A minibinder and its variants against Autophagy-related 8a

The starting design is a helical minibinder of 91 residues that lays its third helix across the target, with support from its first. The target is Autophagy-related 8a, isoform B, from Bilateria, and the sequence used may represent only one domain. All structures and outcomes here are computed, and no binding has been measured.

Target sequence: MENRKVIVEKAPKARIGDLDKKKYLVPSDLTVGQFYFLIRKRIHLRPEDALFFFVNNVIPPTSATMGSLYQEHHEEDYFLYIAYSDENVYGMAKIN

Starting design: PPFEDLSPTERFRRVSASYEALFAEIESGRVDPAAKVAAYKEARREHRQFAAEAETDEERIYAEVLDGQREYLDDALRERGYDAVLAEVEQ

In silico complex, binder last:
């Protein structure tokens, strides 16, 4: 099973917890939905807290595999970049 | 097939699917979570075995995903007032 290099980073203006580790080597057959659970755990989100992923500023389908996402969207450095946020629009800041 | 006959990837998919099904049933609000204690106990048992036997980096990532799914389900039960069900599952 192939593993793919992924960088996960907070989206601009997001008001959500930080990740200690941003670089992941993930199984290609892991789905986006399954990857949510990994990231939710690592940033200690509560069930009511929203979490959205963005790849090239678009929310990927939860049924997509990390392998297919990597194949389509990896950068020239051979990493797939995923942003995470508490808002469903990339770069949107939550107004307190 | 018995869990012991499954490959590591097949074991992961089975446990992950069990947690997903349990969460969907609880979220629907149409199923009494008390009726699912046995199913949740079984999923946790298989999860513990998978995690204990994880040897490769891939298997450790899978185990961490399962931990996240279990925690999310536990938190969903607590939030919805099913602490007694969760206590029974943990026995």
């Amino acid at each position: 099973m192939e593993n793919r290099k992924v960088i996960v980073e907070k989206a601009p203006k997001a008001r959500i917890g930080d990740l200690d580790k941003k670089k992941y080597l993930v199984p290609s057959d892991l789905t986006v939905g399954q990857f949510y659970f990994l990231i939710r755990k690592r940033i200690h989100l509560r069930p009511e807290d929203a979490l959205f992923f963005f790849v090239n500023n678009v929310i990927p389908p939860t049924s997509a595999t990390m392998g297919s996402l990597y194949q389509e969207h990896h950068e020239e450095d051979y990493f797939l970049y995923i942003a995470y946020s508490d808002e469903n629009v990339y770069g949107m800041a939550k107004i307190n | 097939p018995p869990f012991e006959d499954l490959s590591p990837t097949e074991r992961f998919r089975r446990v992950s699917a069990s947690y997903e099904a349990l969460f969907a049933e609880i979220e629907s609000g149409r199923v009494d979570p008390a009726a699912k204690v046995a199913a949740y106990k079984e999923a946790r048992r298989e999860h513990r075995q998978f995690a204990a036997e994880a040897e490769t980096d891939e298997e450790r990532i899978y185990a961490e995903v399962l931990d996240g799914q279990r925690e999310y389900l536990d938190d969903a039960l607590r939030e919805r007032g099913y602490d007694a069900v969760l206590a029974e599952v943990e026995q």

Along the binder's third helix, Ile61, Tyr62 and Val65 cover a largely nonpolar patch around target Pro27 and Leu30. Binder Glu64 and Glu71 form salt bridges with target Arg42 and Lys41, respectively, while binder Tyr72 lies against target Phe37, Arg40 and Pro47. From the first helix, Phe12 and Ser16 meet target Gln34. Each candidate is made from and compared with the best design so far, called the template.

Given Asp75→Gly, the first candidate is expected to far surpass the starting design in binding. Asp75, in the third helix, rests against target Pro47, whereas glycine only grazes it, and binder Glu79 no longer lies close to target Glu48. Removing a carboxylate near this acidic loop may ease both repulsion and crowding. This candidate becomes the template.

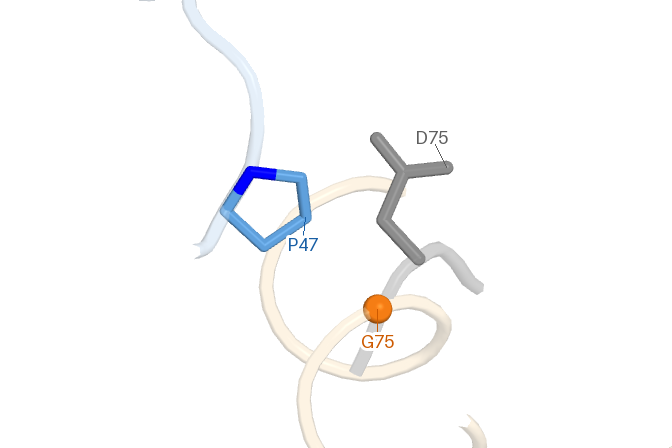
Asp75→Gly beside target Pro47, with the old side chain in gray, the new residue in orange and target residues in blue. Only one of the repeated predictions is pictured each time, with dashes for its possible hydrogen bonds; only those that persist from model to model count as bonds in the text.

Ile61→Tyr probably leaves the binder holding the target much less tightly. Isoleucine fits against target Pro27 and Leu38; tyrosine keeps Leu38 but trades Pro27 for target Tyr24 and Leu25. Binder Glu79 also returns to the vicinity of target Glu48. The long aromatic side chain seems to overreach a site suited to a compact aliphatic one, and Ile61 stays.

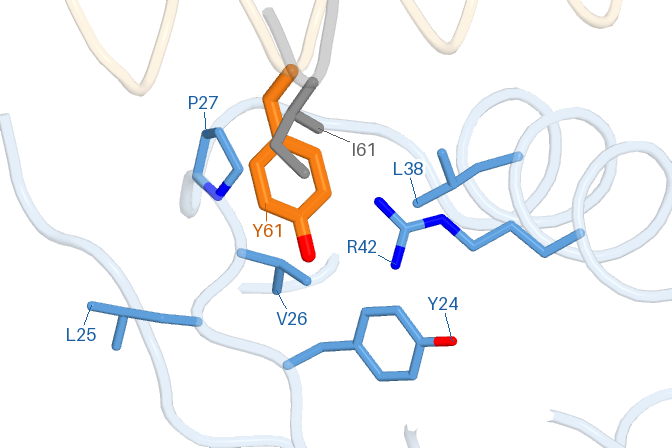
Ile61→Tyr among target Tyr24, Leu25, Pro27 and Leu38.

Modelling Ala76→Leu suggests better binding. Alanine has no consistent contact with the target, and leucine only brushes target Pro47. Elsewhere, binder Phe23 gains contact with target Phe37 and binder Val65 with target Leu38, although Glu79 again approaches target Glu48. The larger side chain may help indirectly, by adjusting how the helices sit. Leu76 is carried forward.

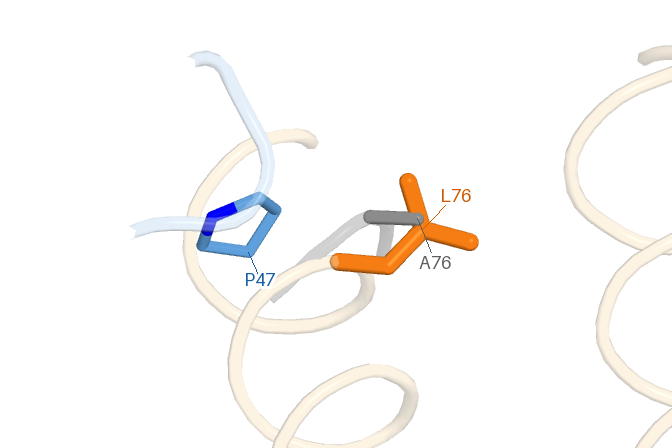
Ala76→Leu beside target Pro47.

With Glu79→Leu, the interaction is predicted to be reinforced. The glutamate, late in the third helix, places its negative charge near target Glu48, whereas leucine lies against that same residue. A repulsive pairing apparently gives way to a useful nonpolar contact, and Leu79 joins the template.

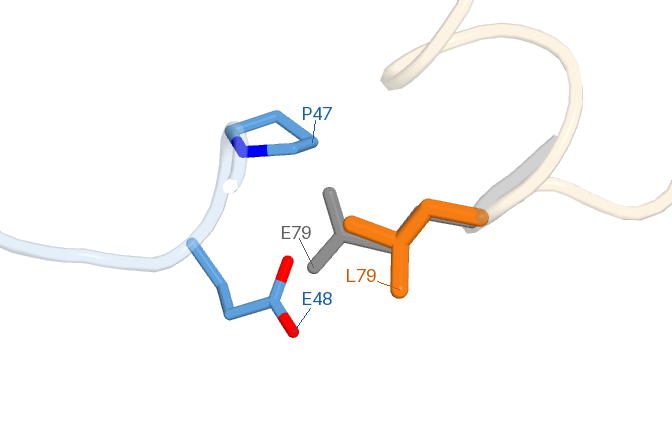
Glu79→Leu with target Pro47 and Glu48.

Ser16→Asn renders the binder less potent in predicted binding. Serine hydrogen-bonds to target Gln34 from the first helix, but asparagine makes only glancing contact, and binder Phe12 and Val65 both lose touch with target Leu30. The bulkier amide seems unable to reproduce the geometry of the small hydroxyl. The template keeps Ser16.

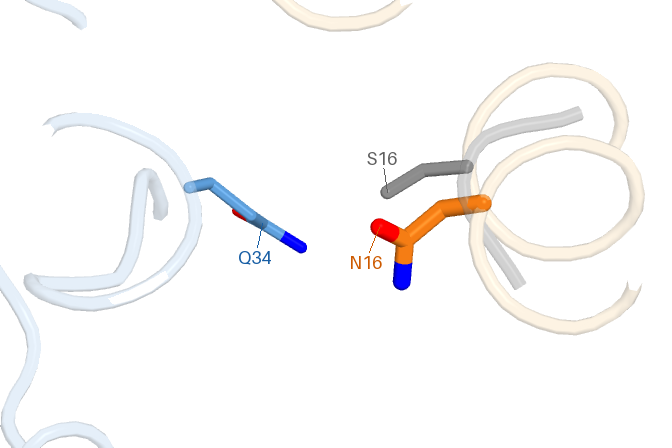
Ser16→Asn beside target Gln34.

The calculations indicate that Val65→Leu together with Glu71→Asp strongly disfavors complex formation. Leu65 retains valine's contacts with target Leu30 and Gln34, but neither it nor binder Ile61 now meets target Leu38. Asp71 preserves the salt bridge to target Lys41 without lying along the lysine as glutamate does, and binder Arg70 comes near that same positive charge. This pair alone cannot show which mutation is responsible, and neither is kept.

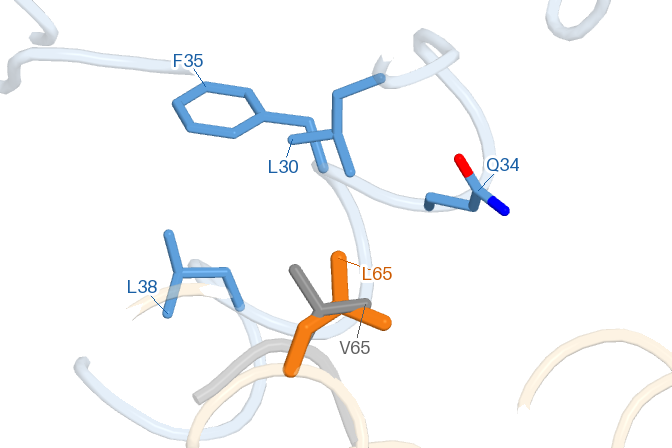
Val65→Leu among target Leu30, Gln34, Phe35 and Leu38.

Given Val65→Leu alone, the candidate is expected to fall far short of the template in binding. Position 65 again loses target Leu38, and binder Ile61 parts from both Pro27 and Leu38 of the target. Added contact between binder Glu64 and target Arg42 does not compensate. Leucine is thus sufficient for a large loss, perhaps because its extra length props the helix away from the nonpolar patch. Val65 remains.

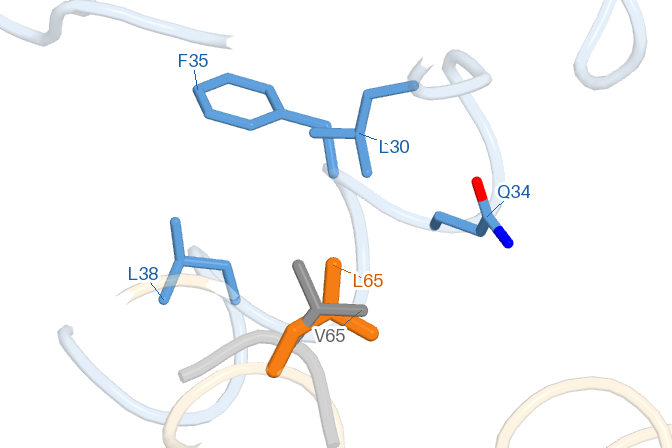
Val65→Leu as a single mutation, with target Leu30, Gln34, Phe35 and Leu38.

Modelling Lys41→Arg in the binder suggests essentially unchanged binding. This residue, distinct from the target's Lys41, sits in the second helix, and neither side chain makes a lasting contact with the target. A swap that conserves charge away from the interface would be expected to matter little. The template stays as it is.

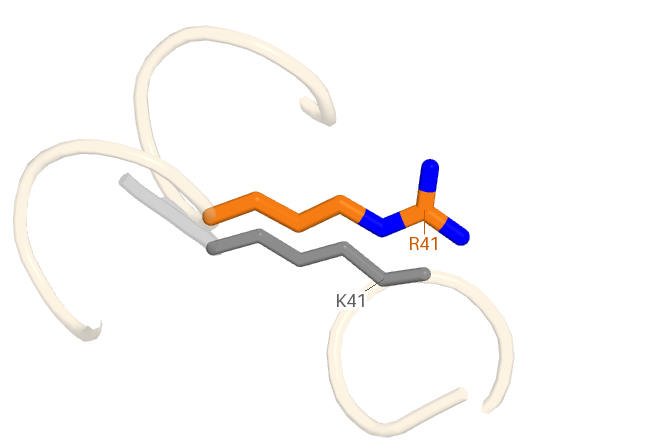
Binder Lys41→Arg, with no target residue near enough to be drawn.

With Tyr72→Ile, the interaction is predicted to be severely undermined. In the template, tyrosine lies against target Phe37 and Pro47. Isoleucine reaches both, as well as Arg40, so the local contacts do not explain the loss. Elsewhere, binder Phe23, Val65 and Glu71 lose their packing against target Phe37, Leu38 and Lys41, respectively, although binder Asp67 gains a salt bridge to that lysine. The broad ring may help seat the wider interface, and Tyr72 is retained.

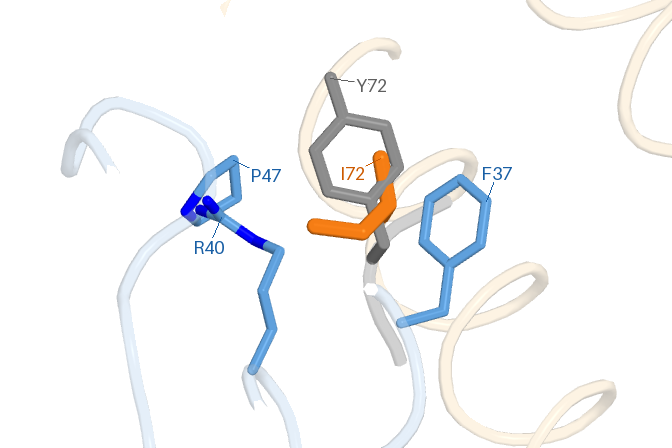
Tyr72→Ile with target Phe37, Arg40 and Pro47.

Ser16→Asp combined with Glu71→Gly lowers the binder's predicted affinity. Aspartate keeps the hydrogen bond to target Gln34 and also rests against it, but binder Phe12 loses target Leu30. Glycine gives up both the salt bridge and the side-chain contact with target Lys41. Losing that pairing is a plausible cost, as is placing a charge at position 16, but the two effects cannot be separated. Neither mutation is adopted.

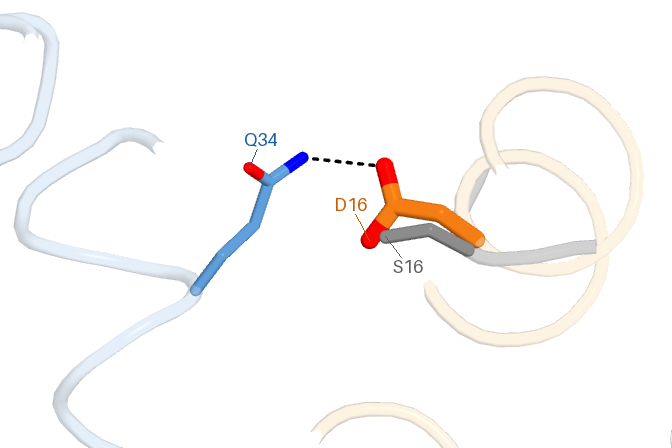
Ser16→Asp beside target Gln34.

The calculations indicate that Phe12→Leu disfavors complex formation. Phenylalanine spans target Leu30 and Gln34 from the first helix, while leucine only skims Gln34. Binder Ile61 and Val65 also lose target Leu38. Hydrophobic character alone appears insufficient without the reach of the ring, and Phe12 stays.

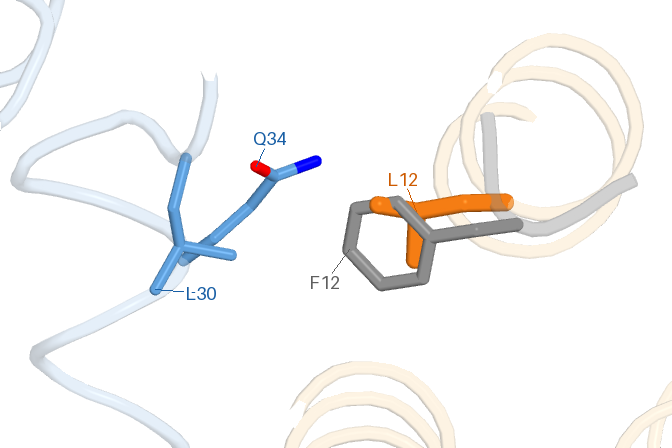
Phe12→Leu with target Leu30 and Gln34.

Given Phe23→Leu and Glu58→Ala, the candidate is expected to surpass the template in binding. In the first helix, Leu23 maintains the phenylalanine's contact with target Phe37. In the third, Glu58 lies against target Pro27 but close to the like charge of target Asp29, whereas alanine lightly touches target Met1, Asn3 and Pro27. Relief of repulsion is a reasonable explanation, though neither mutation is tested alone. Both enter the template.

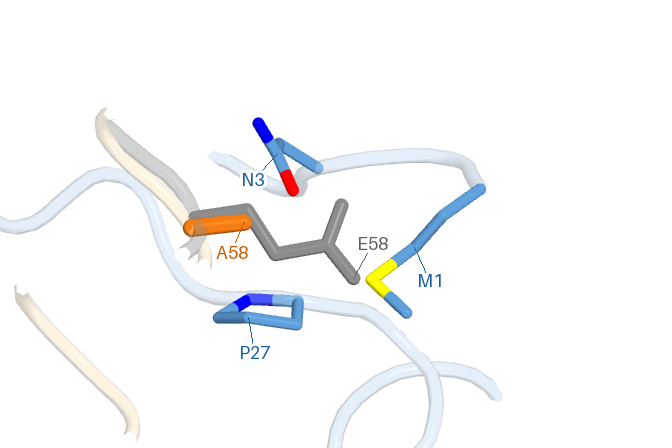
Glu58→Ala with target Met1, Asn3 and Pro27.

Phe12→Thr is predicted to leave the binder attached far less tightly. Threonine keeps neither of the ring's contacts with target Leu30 and Gln34. Binder Leu23, Ile61 and Val65 also separate from target Phe37, Leu38 and Leu30, respectively. Taken with the milder loss for leucine, this suggests that position 12 needs a large nonpolar surface. The mutation is set aside.

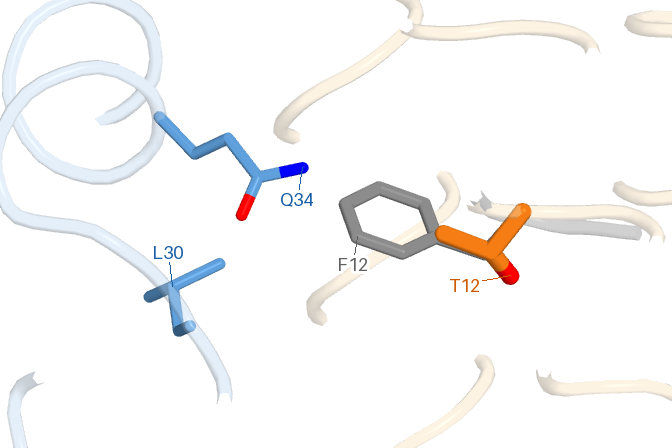
Phe12→Thr with target Leu30 and Gln34.

Modelling Glu64→Asp suggests about the same binding. The shorter acid still lies against target Leu38 but loses the salt bridge to target Arg42. That bridge seems to contribute little, as is common when water competes for the charged groups. The template retains Glu64.

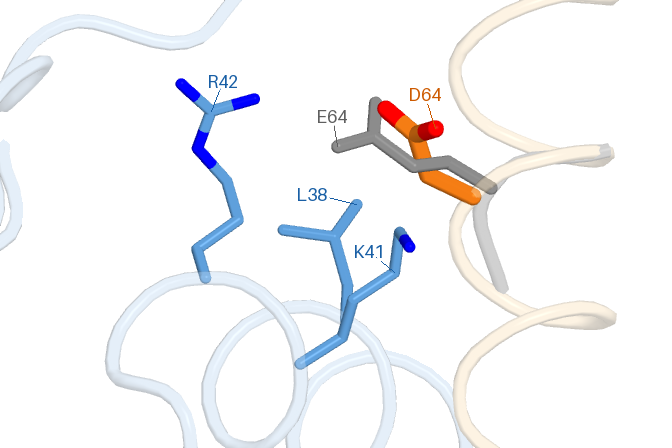
Glu64→Asp with target Leu38, Lys41 and Arg42.

Owing to Tyr72→Asp, the computed interaction is greatly weakened. Tyrosine in this template meets target Phe37, Arg40 and Pro47, of which aspartate keeps only Phe37. Binder Leu23, Val65 and Glu71 lose packing at the same places as with isoleucine. Since both a nonpolar and a charged replacement fare badly, the size and flat shape of the ring probably matter. Tyr72 stays.

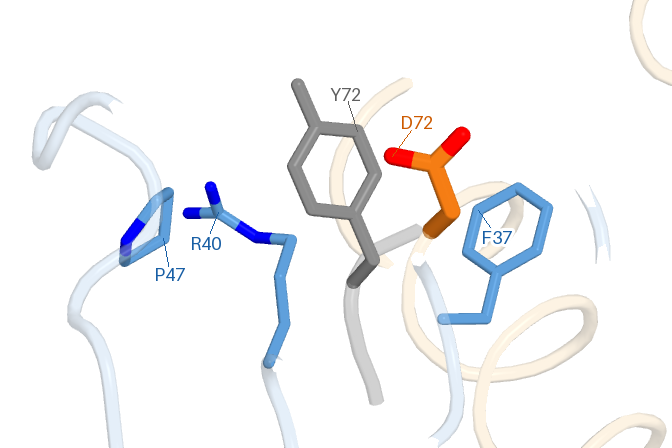
Tyr72→Asp with target Phe37, Arg40 and Pro47.

Asp67→Ala renders the binder neither appreciably more nor less potent in predicted binding. Both side chains lie against target Lys41 from the third helix, so the carboxylate appears dispensable, perhaps because binder Glu71 already pairs with that lysine. The template is unchanged.

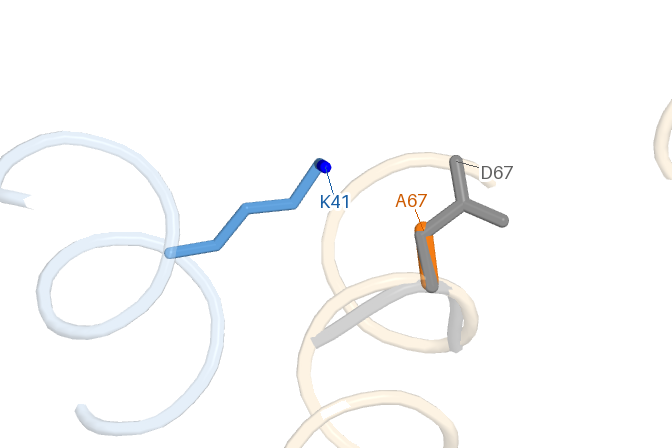
Asp67→Ala beside target Lys41.

The calculations indicate that Glu64→Gln is roughly neutral toward complex formation. Glutamine preserves the contact with target Leu38 and replaces the salt bridge to target Arg42 with a hydrogen bond. As with aspartate, the result implies that an ion pair is not required here. The mutation is not carried forward.

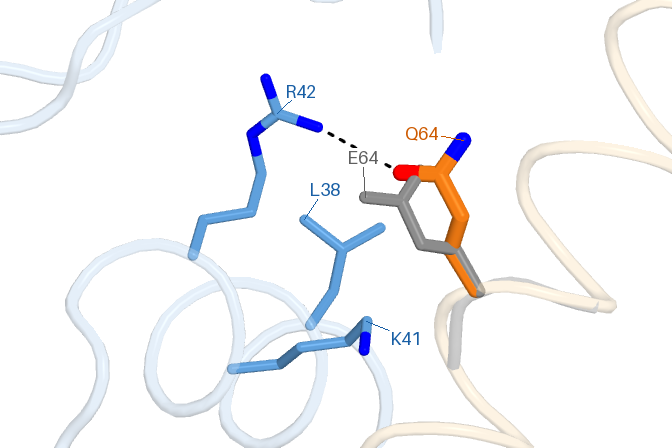
Glu64→Gln with target Leu38, Lys41 and Arg42.

The best design of the series carries Phe23→Leu, Glu58→Ala, Asp75→Gly, Ala76→Leu and Glu79→Leu. It is predicted to bind far better than the starting design, and its confidently modelled interface also includes a salt bridge between binder Arg13 and target Asp29.

Final design: PPFEDLSPTERFRRVSASYEALLAEIESGRVDPAAKVAAYKEARREHRQFAAEAETDAERIYAEVLDGQREYLDGLLRLRGYDAVLAEVEQ

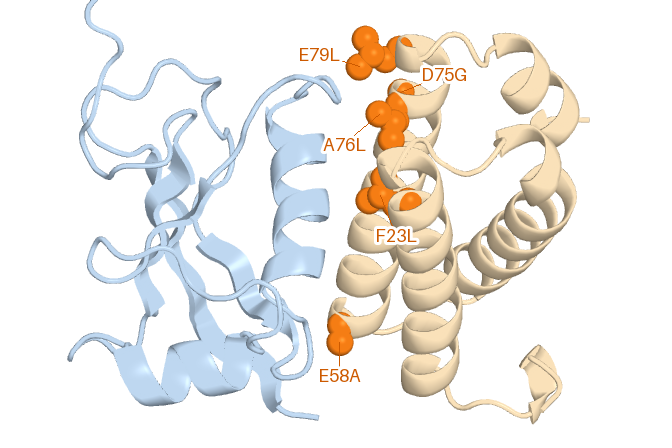
The final complex, with the target in pale blue, the binder in pale orange and the side chains that differ from the start as orange spheres.

Against this target, the predictions favor a closely fitted nonpolar core. Binder positions 12 and 72 do best with aromatic rings, phenylalanine over target Leu30 and Gln34 and tyrosine against target Phe37, Arg40 and Pro47. Positions 61 and 65 favor the compact, branched isoleucine and valine over the patch formed by target Pro27, Leu30 and Leu38, where the larger replacements tried are very costly. Serine at 16 is the preferred hydrogen-bond partner for target Gln34. Glutamate at 71 is reasonable to keep opposite target Lys41, although its contribution is never isolated, while the charges at binder positions 64 and 67 appear optional.

Toward the ends of the third helix, the predictions favor uncharged residues: glycine at 75, leucine at 76 and 79, and alanine at 58 in company with leucine at 23 in the first helix. They argue against placing acids near target Asp29 or the Pro47–Glu48 loop, enlarging the central aliphatic residues, or shrinking the aromatic residues at 12 and 72.